Q: A histidine sits among helical leucines, isoleucines and charged side chains at this site on a PRD domain-containing protein from Solobacterium. The design is a 72-residue minibinder.

The target reads: MIDKNSIIERLDILREANIISPTVRKKSELVVNRFLDISDDFDQEKMDVFCVHLAIALSRVEKGECESETDENIVAEIKKNGNYNEASKILNEIEDLFQMEIPEGEKILLLIHICNLLER

The starting binder reads: SEEVEKLAKLFIDGGDFTGVVELAVKTKSKRLKKIAKKNPDKIKEKIKKLSPSTRKIFEAFLDKKMKILDEN

A model of the two together, with the target as the first chain:
Amino acid sequence: MIDKNSIIERLDILREANIISPTVRKKSELVVNRFLDISDDFDQEKMDVFCVHLAIALSRVEKGECESETDENIVAEIKKNGNYNEASKILNEIEDLFQMEIPEGEKILLLIHICNLLER
Amino acid sequence: SEEVEKLAKLFIDGGDFTGVVELAVKTKSKRLKKIAKKNPDKIKEKIKKLSPSTRKIFEAFLDKKMKILDEN
């Protein structure tokens, strides 16, 4: 059972601090809503972590920025994670939802958090 | 700023030290950098509660972000 107010508070602080744009704030909430539709048994702390990293990643994508390098060791480990295929499908749905193409470096970072969220 | 410190406090209280490090990198805040570096063992302690596979991934991510902080 997720307290959505905890997530909204974090997104609002990021917005008020001008760390994310109003568009990113809205997109982030929509993504969180889709996760809540998928399952009601996600961990609250993991959802709180995910929403912040999602918002920051979407902010980088909006600005045309990307993490400078993808760590090959991180990529190898994430691909071994049992939740990798499900996490990848969810990430593709996010790209389709906003008709965006997330750079590989940002995809890897988001996959880390999604895989963590899917661990129950 | 006050908003950033409020957010950092929420992350620390919730055990999300990776959020503190990400914010420190994004904002280039010297205060957040100090907070992130002050509690390295607490960060790794929280990560140890994850499955071995997930922990390995987060440790590699954290090490990369901490190197970025040290370079700036």

What is known at the outset?

A: The starting binder, our first baseline, cannot be placed reliably on the target. All structures and binding effects here come from computation, not measurement.

Q: What's the verdict on changing the binder's Leu50 to Ile, Ser53 to Glu, Ile57 to Val and Phe61 to Tyr?

A: Neutral, with predicted binding about unchanged. These changes, in helix 4 and the preceding loop, leave the placement uncertain.

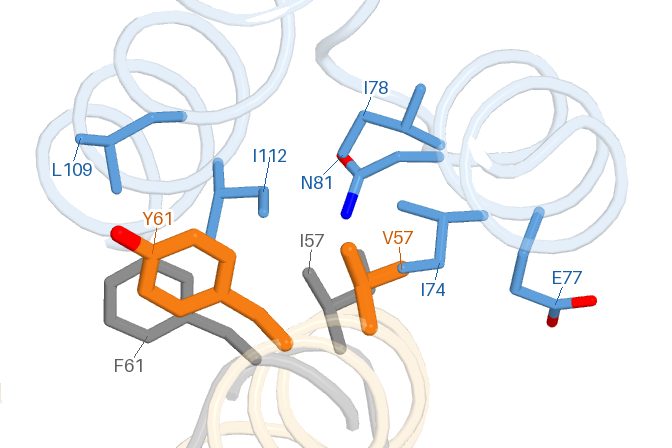
Ile57 to Val and Phe61 to Tyr near target Ile74 and Ile112, with old side chains gray, new ones orange and target residues blue. The close-ups each come from a single predicted structure, whose polar contacts are dashed; the discussion ignores those that don't recur across predictions.

Q: Characterise Lys6 to Leu and Leu10 to Glu in helix 1, with Ser53 to Tyr and Phe58 to Met.

A: Impaired binding is predicted. Without a reliable placement, contacts cannot explain why.

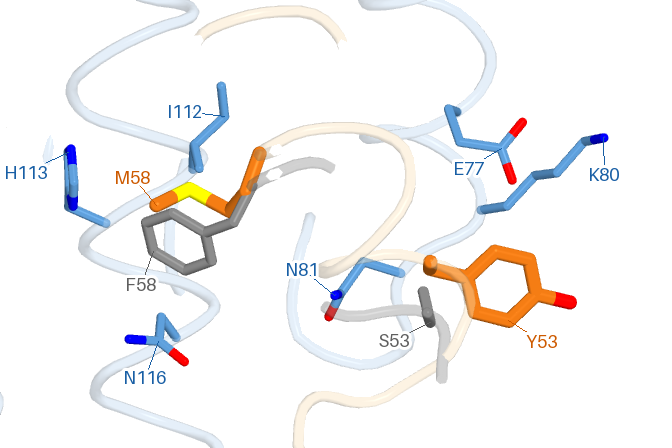
Phe58 to Met and Ser53 to Tyr near target Asn81 and His113.

Q: Say we change Thr18 to Asp in helix 2. Gain, loss or no real change?

A: No real change is expected. Asp18 rests against target His53, but the starting design remains the baseline.

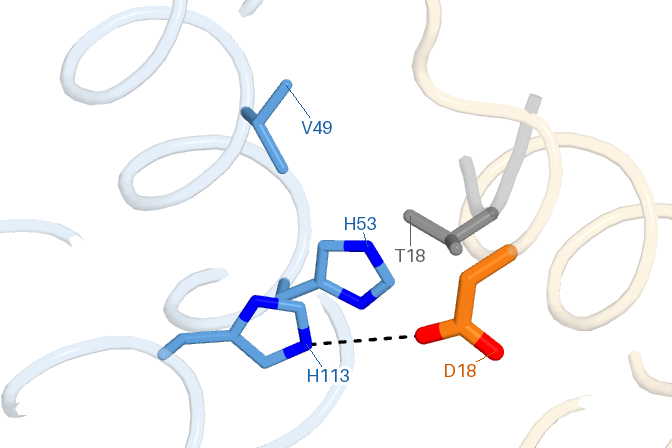
Thr18 to Asp near target Val49, His53 and His113.

Q: Estimate the effect of Leu7 to His in helix 1.

A: It likely maintains predicted binding. The more polar side chain leaves the placement unresolved.

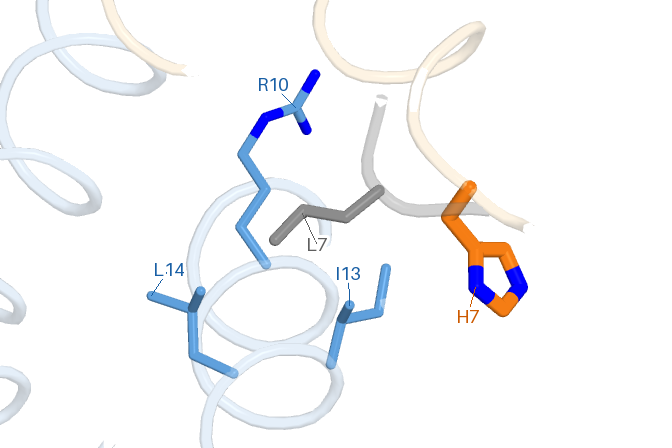
Leu7 to His near target Arg10, Ile13 and Leu14.

Q: What's the verdict on Phe11 to Leu, also in helix 1?

A: Favourable: predicted binding improves greatly, and this becomes the baseline. The binder now has a defined placement, yet Leu11 only grazes target Arg10 and Val52. Perhaps the bulky ring hinders seating of the helix.

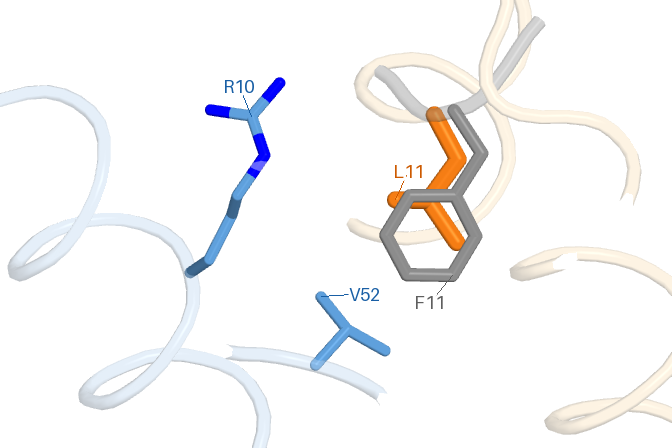
Phe11 to Leu near target Arg10 and Val52.

Q: Characterise Ile57 to Leu in helix 4.

A: Improved binding is predicted, so it carries forward. Leu57 keeps isoleucine's packing against target Glu77, Ile78 and Ile112 and adds Asn81, suggesting its shape suits this largely hydrophobic patch. Binder Ser53 switches its hydrogen bond from target Glu77 to Asn81. Binder Glu22 gains a hydrogen bond to target His53, and binder Lys26 a salt bridge to target Glu65.

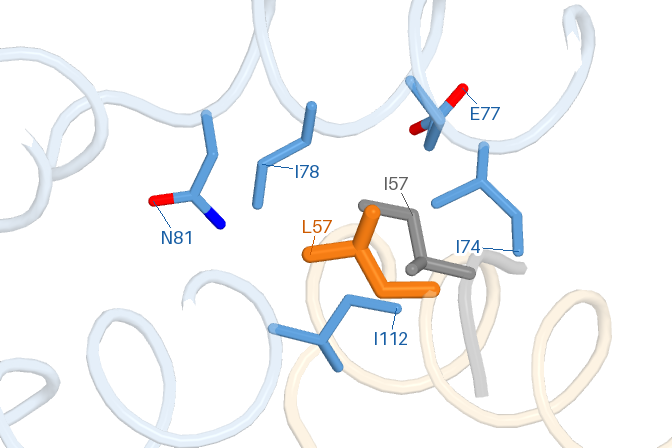
Ile57 to Leu near target Glu77, Ile78, Asn81 and Ile112.

Q: Say we combine Gly14 to Asn, Ile43 to Phe, Ser53 to Asn and Ala60 to Tyr. Gain, loss or neither?

A: A predicted gain, and all four join the baseline. Asn53 keeps serine's hydrogen bond to target Asn81 and adds bonds to Glu77's side chain and backbone. Tyr60 reaches target Asp71 as well as Ile74. Asn14 only brushes the target, and Phe43 makes no lasting contact. Helix 4 plausibly supplies the benefit, but no single change can be credited.

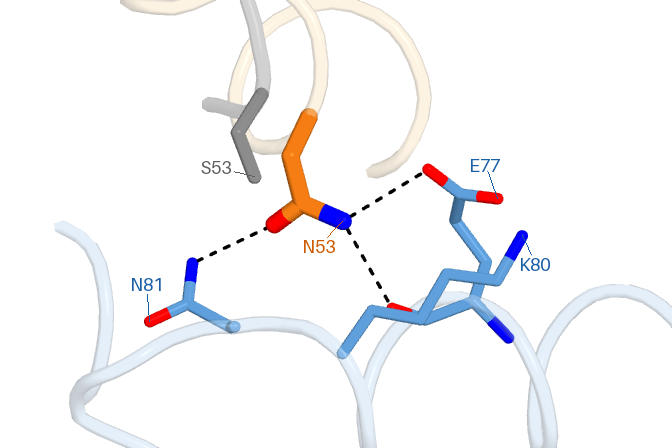
Ser53 to Asn near target Glu77, Lys80 and Asn81.

Q: Estimate the effect of Lys26 to Gln, Arg31 to Lys, Lys65 to Gln and Asp70 to Glu.

A: They likely maintain predicted binding, so the baseline stays. In helix 2, Gln26 loses lysine's links to target Ile19, Ser59 and Glu65, but escapes the like charge of Lys63. Gln65 similarly avoids repulsion from target Arg60, so these effects may cancel. Positions 31 and 70 make no lasting contact.

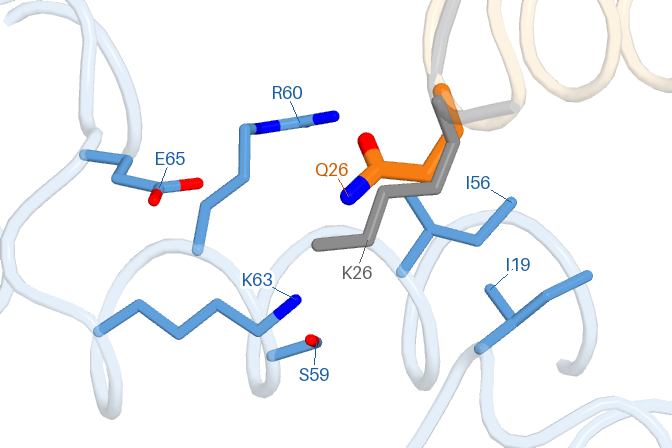
Lys26 to Gln near target Ile56, Ser59, Lys63 and Glu65.

Q: What's the verdict on Thr54 to Arg in helix 4?

A: Neutral in the prediction. Threonine packs against target Asn116 and hydrogen-bonds to Glu119. Arginine swaps those roles and approaches the target's positive Lys46, apparently an even trade.

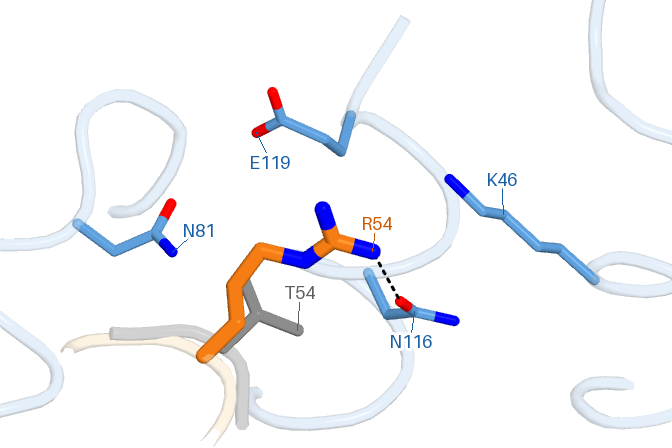
Thr54 to Arg near target Lys46, Asn116 and Glu119.

Q: Characterise Thr18 to Ile.

A: Essentially unchanged binding is predicted. Threonine skims target Val49 and His113, whereas isoleucine lies against His53. Binder Phe61 loses its own His53 contact, which may offset that.

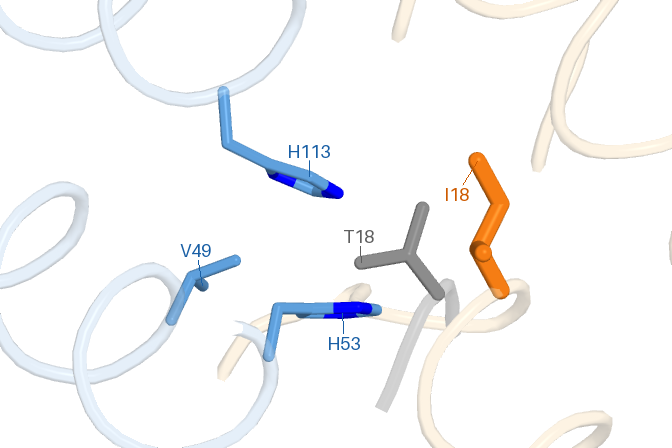
Thr18 to Ile near target Val49, His53 and His113.

Q: Say we combine Asn14 to Leu, Glu22 to Gly, Phe61 to Val and Lys64 to Glu. Gain, loss or neither?

A: A large predicted loss, so they are dropped. Gly22 gives up the hydrogen bond to target His53, packing on Ile56 and a salt bridge to Arg60. Val61 meets target Ile112 instead of spanning His53, Leu109 and His113. Glu64 loses target Leu109 and the salt bridge to Glu67, which it would now be expected to repel. Leu14 gains packing on target Glu45. The blame cannot be divided among them.

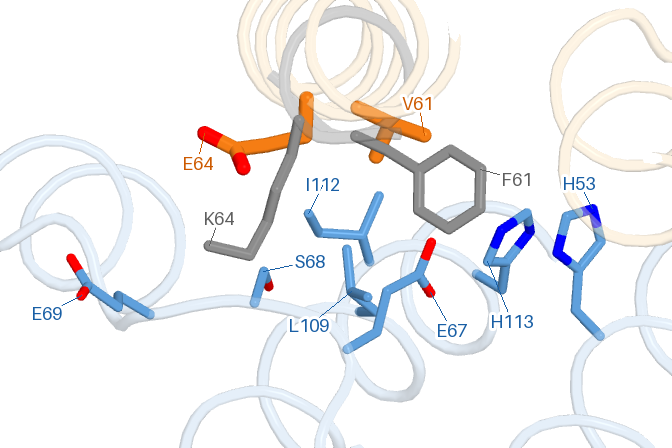
Phe61 to Val and Lys64 to Glu near target His53, Glu67, Leu109 and His113.

Q: Estimate the effect of Lys6 to His.

A: It likely maintains predicted binding. Both side chains rest on target Ile13, a contact that seems not to need lysine's charge.

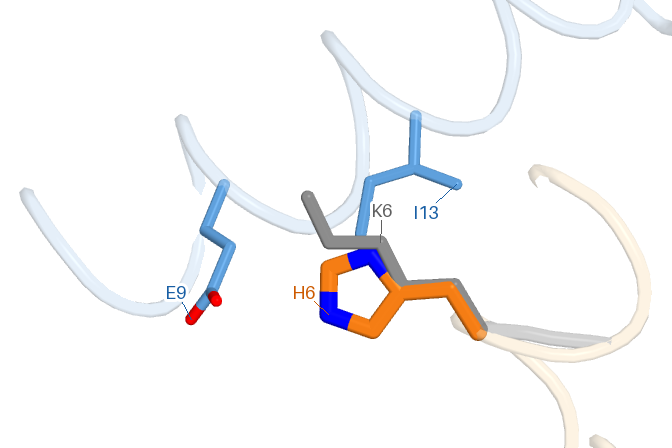
Lys6 to His near target Glu9 and Ile13.

Q: What's the verdict on Leu10 to Tyr?

A: Unfavourable, with much weaker predicted binding. Leucine packs against target Glu9 and Arg10, while tyrosine keeps only Arg10. Binder Glu3 also loses target Glu16, and binder Val4 meets target Ile19. The larger, more polar ring may displace helix 1, though these modest shifts don't fully explain the drop.

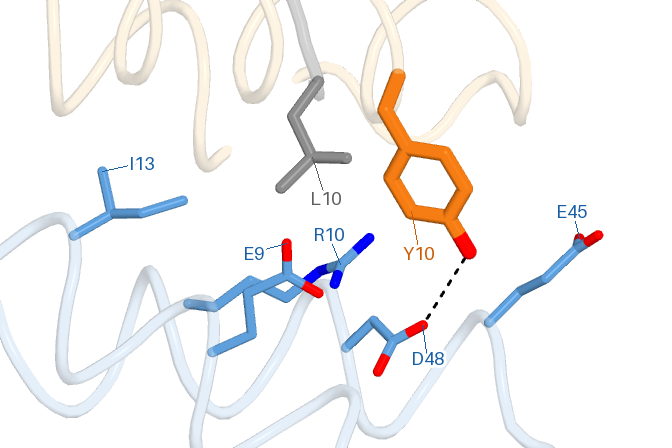
Leu10 to Tyr near target Glu9, Arg10 and Ile13.

Q: Characterise Lys26 to Asp, Asn53 to Ser, Leu57 to Phe and Lys64 to His.

A: Predicted binding is about unchanged, and the baseline holds. Asp26 keeps only target Ile56, and Ser53 loses asparagine's hydrogen bonds. Phe57 trades target Ile74 for Asn81. His64 retains target Leu109 and hydrogen-bonds to Glu67 in place of the salt bridge. The lost polar contacts may be dispensable, or compensated within this combination.

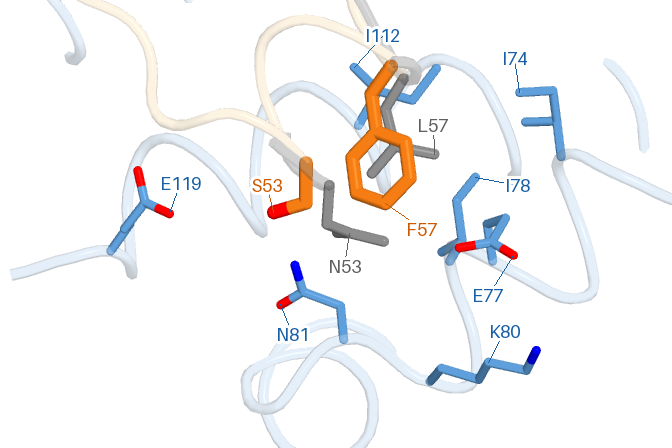
Leu57 to Phe and Asn53 to Ser near target Glu77, Ile78 and Asn81.

Q: Say we change the binder's Lys46 to Arg in helix 3. Gain, loss or neither?

A: No real change is expected. Both positive side chains form a salt bridge with target Glu45, and arginine's extra packing there seems to add little.

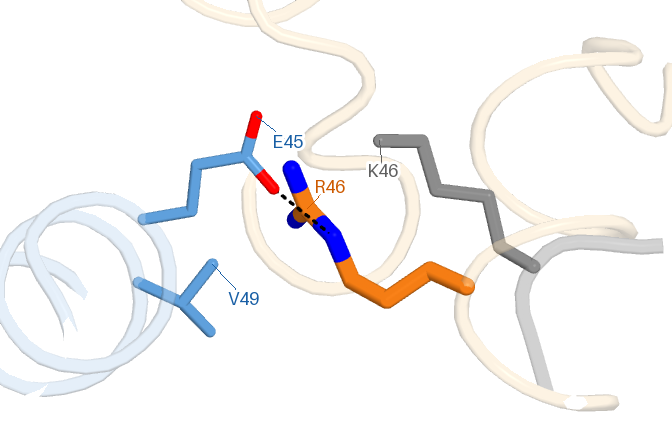
Lys46 to Arg near target Glu45 and Val49.

Q: Estimate the effect of Leu7 to Tyr, Leu11 to Val, Phe61 to Glu and Ile68 to Met.

A: They likely impair predicted binding severely. Glu61 keeps target Leu109 and hydrogen-bonds to His113 but loses His53, and a charge may fit poorly where the ring sits. Binder Glu22 also loses its bond to target His53. Tyr7 adds target Val52 to Ile13 and Leu14, Val11 loses its slight contacts, and Met68 still just grazes target Glu67. No single cause is isolated.

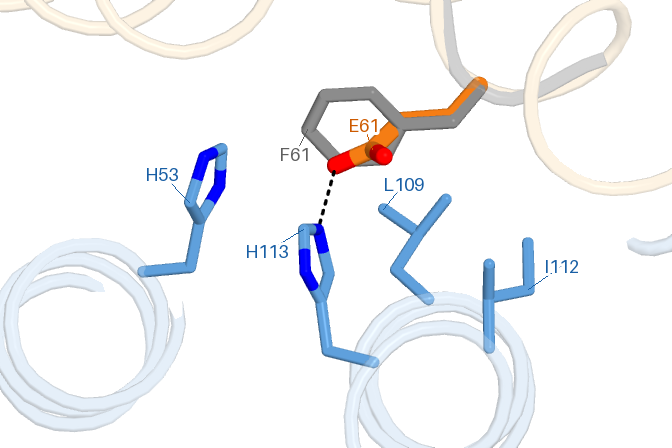
Phe61 to Glu near target His53, Leu109 and His113.

Q: Which design is best overall?

A: The baseline carrying Leu11, Asn14, Phe43, Asn53, Leu57 and Tyr60. It has a confidently modelled interface and far better predicted binding than the start.

Its sequence is: SEEVEKLAKLLIDNGDFTGVVELAVKTKSKRLKKIAKKNPDKFKEKIKKLSPNTRKLFEYFLDKKMKILDEN

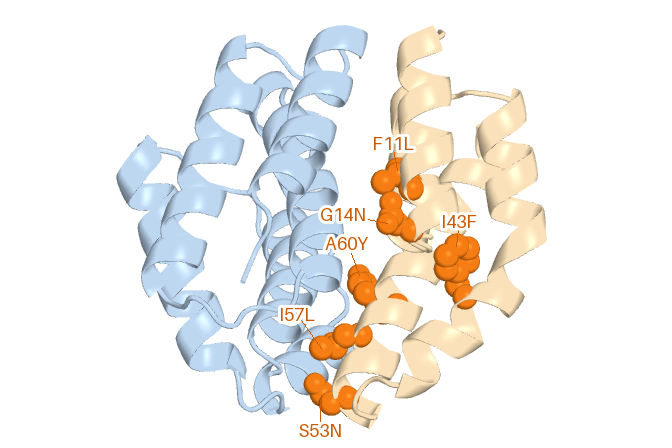
The final complex, with the target pale blue, the binder pale orange and side chains that differ from the start as orange spheres.

Q: What does this target want from a binder?

A: The predictions favour a hydrophobic helix 4 face, with binder Leu57 against target Ile74, Ile78 and Ile112, and the rings of Phe58 and Phe61 around target His113. In helix 1, they favour leucine at 10 and 11, with Leu7 covering target Ile13 and Leu14.

Around that core, acidic binder Glu22 complements target His53 and Arg60. Basic side chains at binder 46 and 64 pair with target Glu45 and Glu67, and binder Asn53 and Tyr60 extend the edge, though their individual worth is uncertain. Binder positions 6, 18, 26 and 54 appear tolerant.

The predictions argue most directly against Tyr10 and Phe11 in the binder. More tentatively, since they come only in combinations, avoid a small or charged side chain at 61, glycine at 22 and an acid at 64.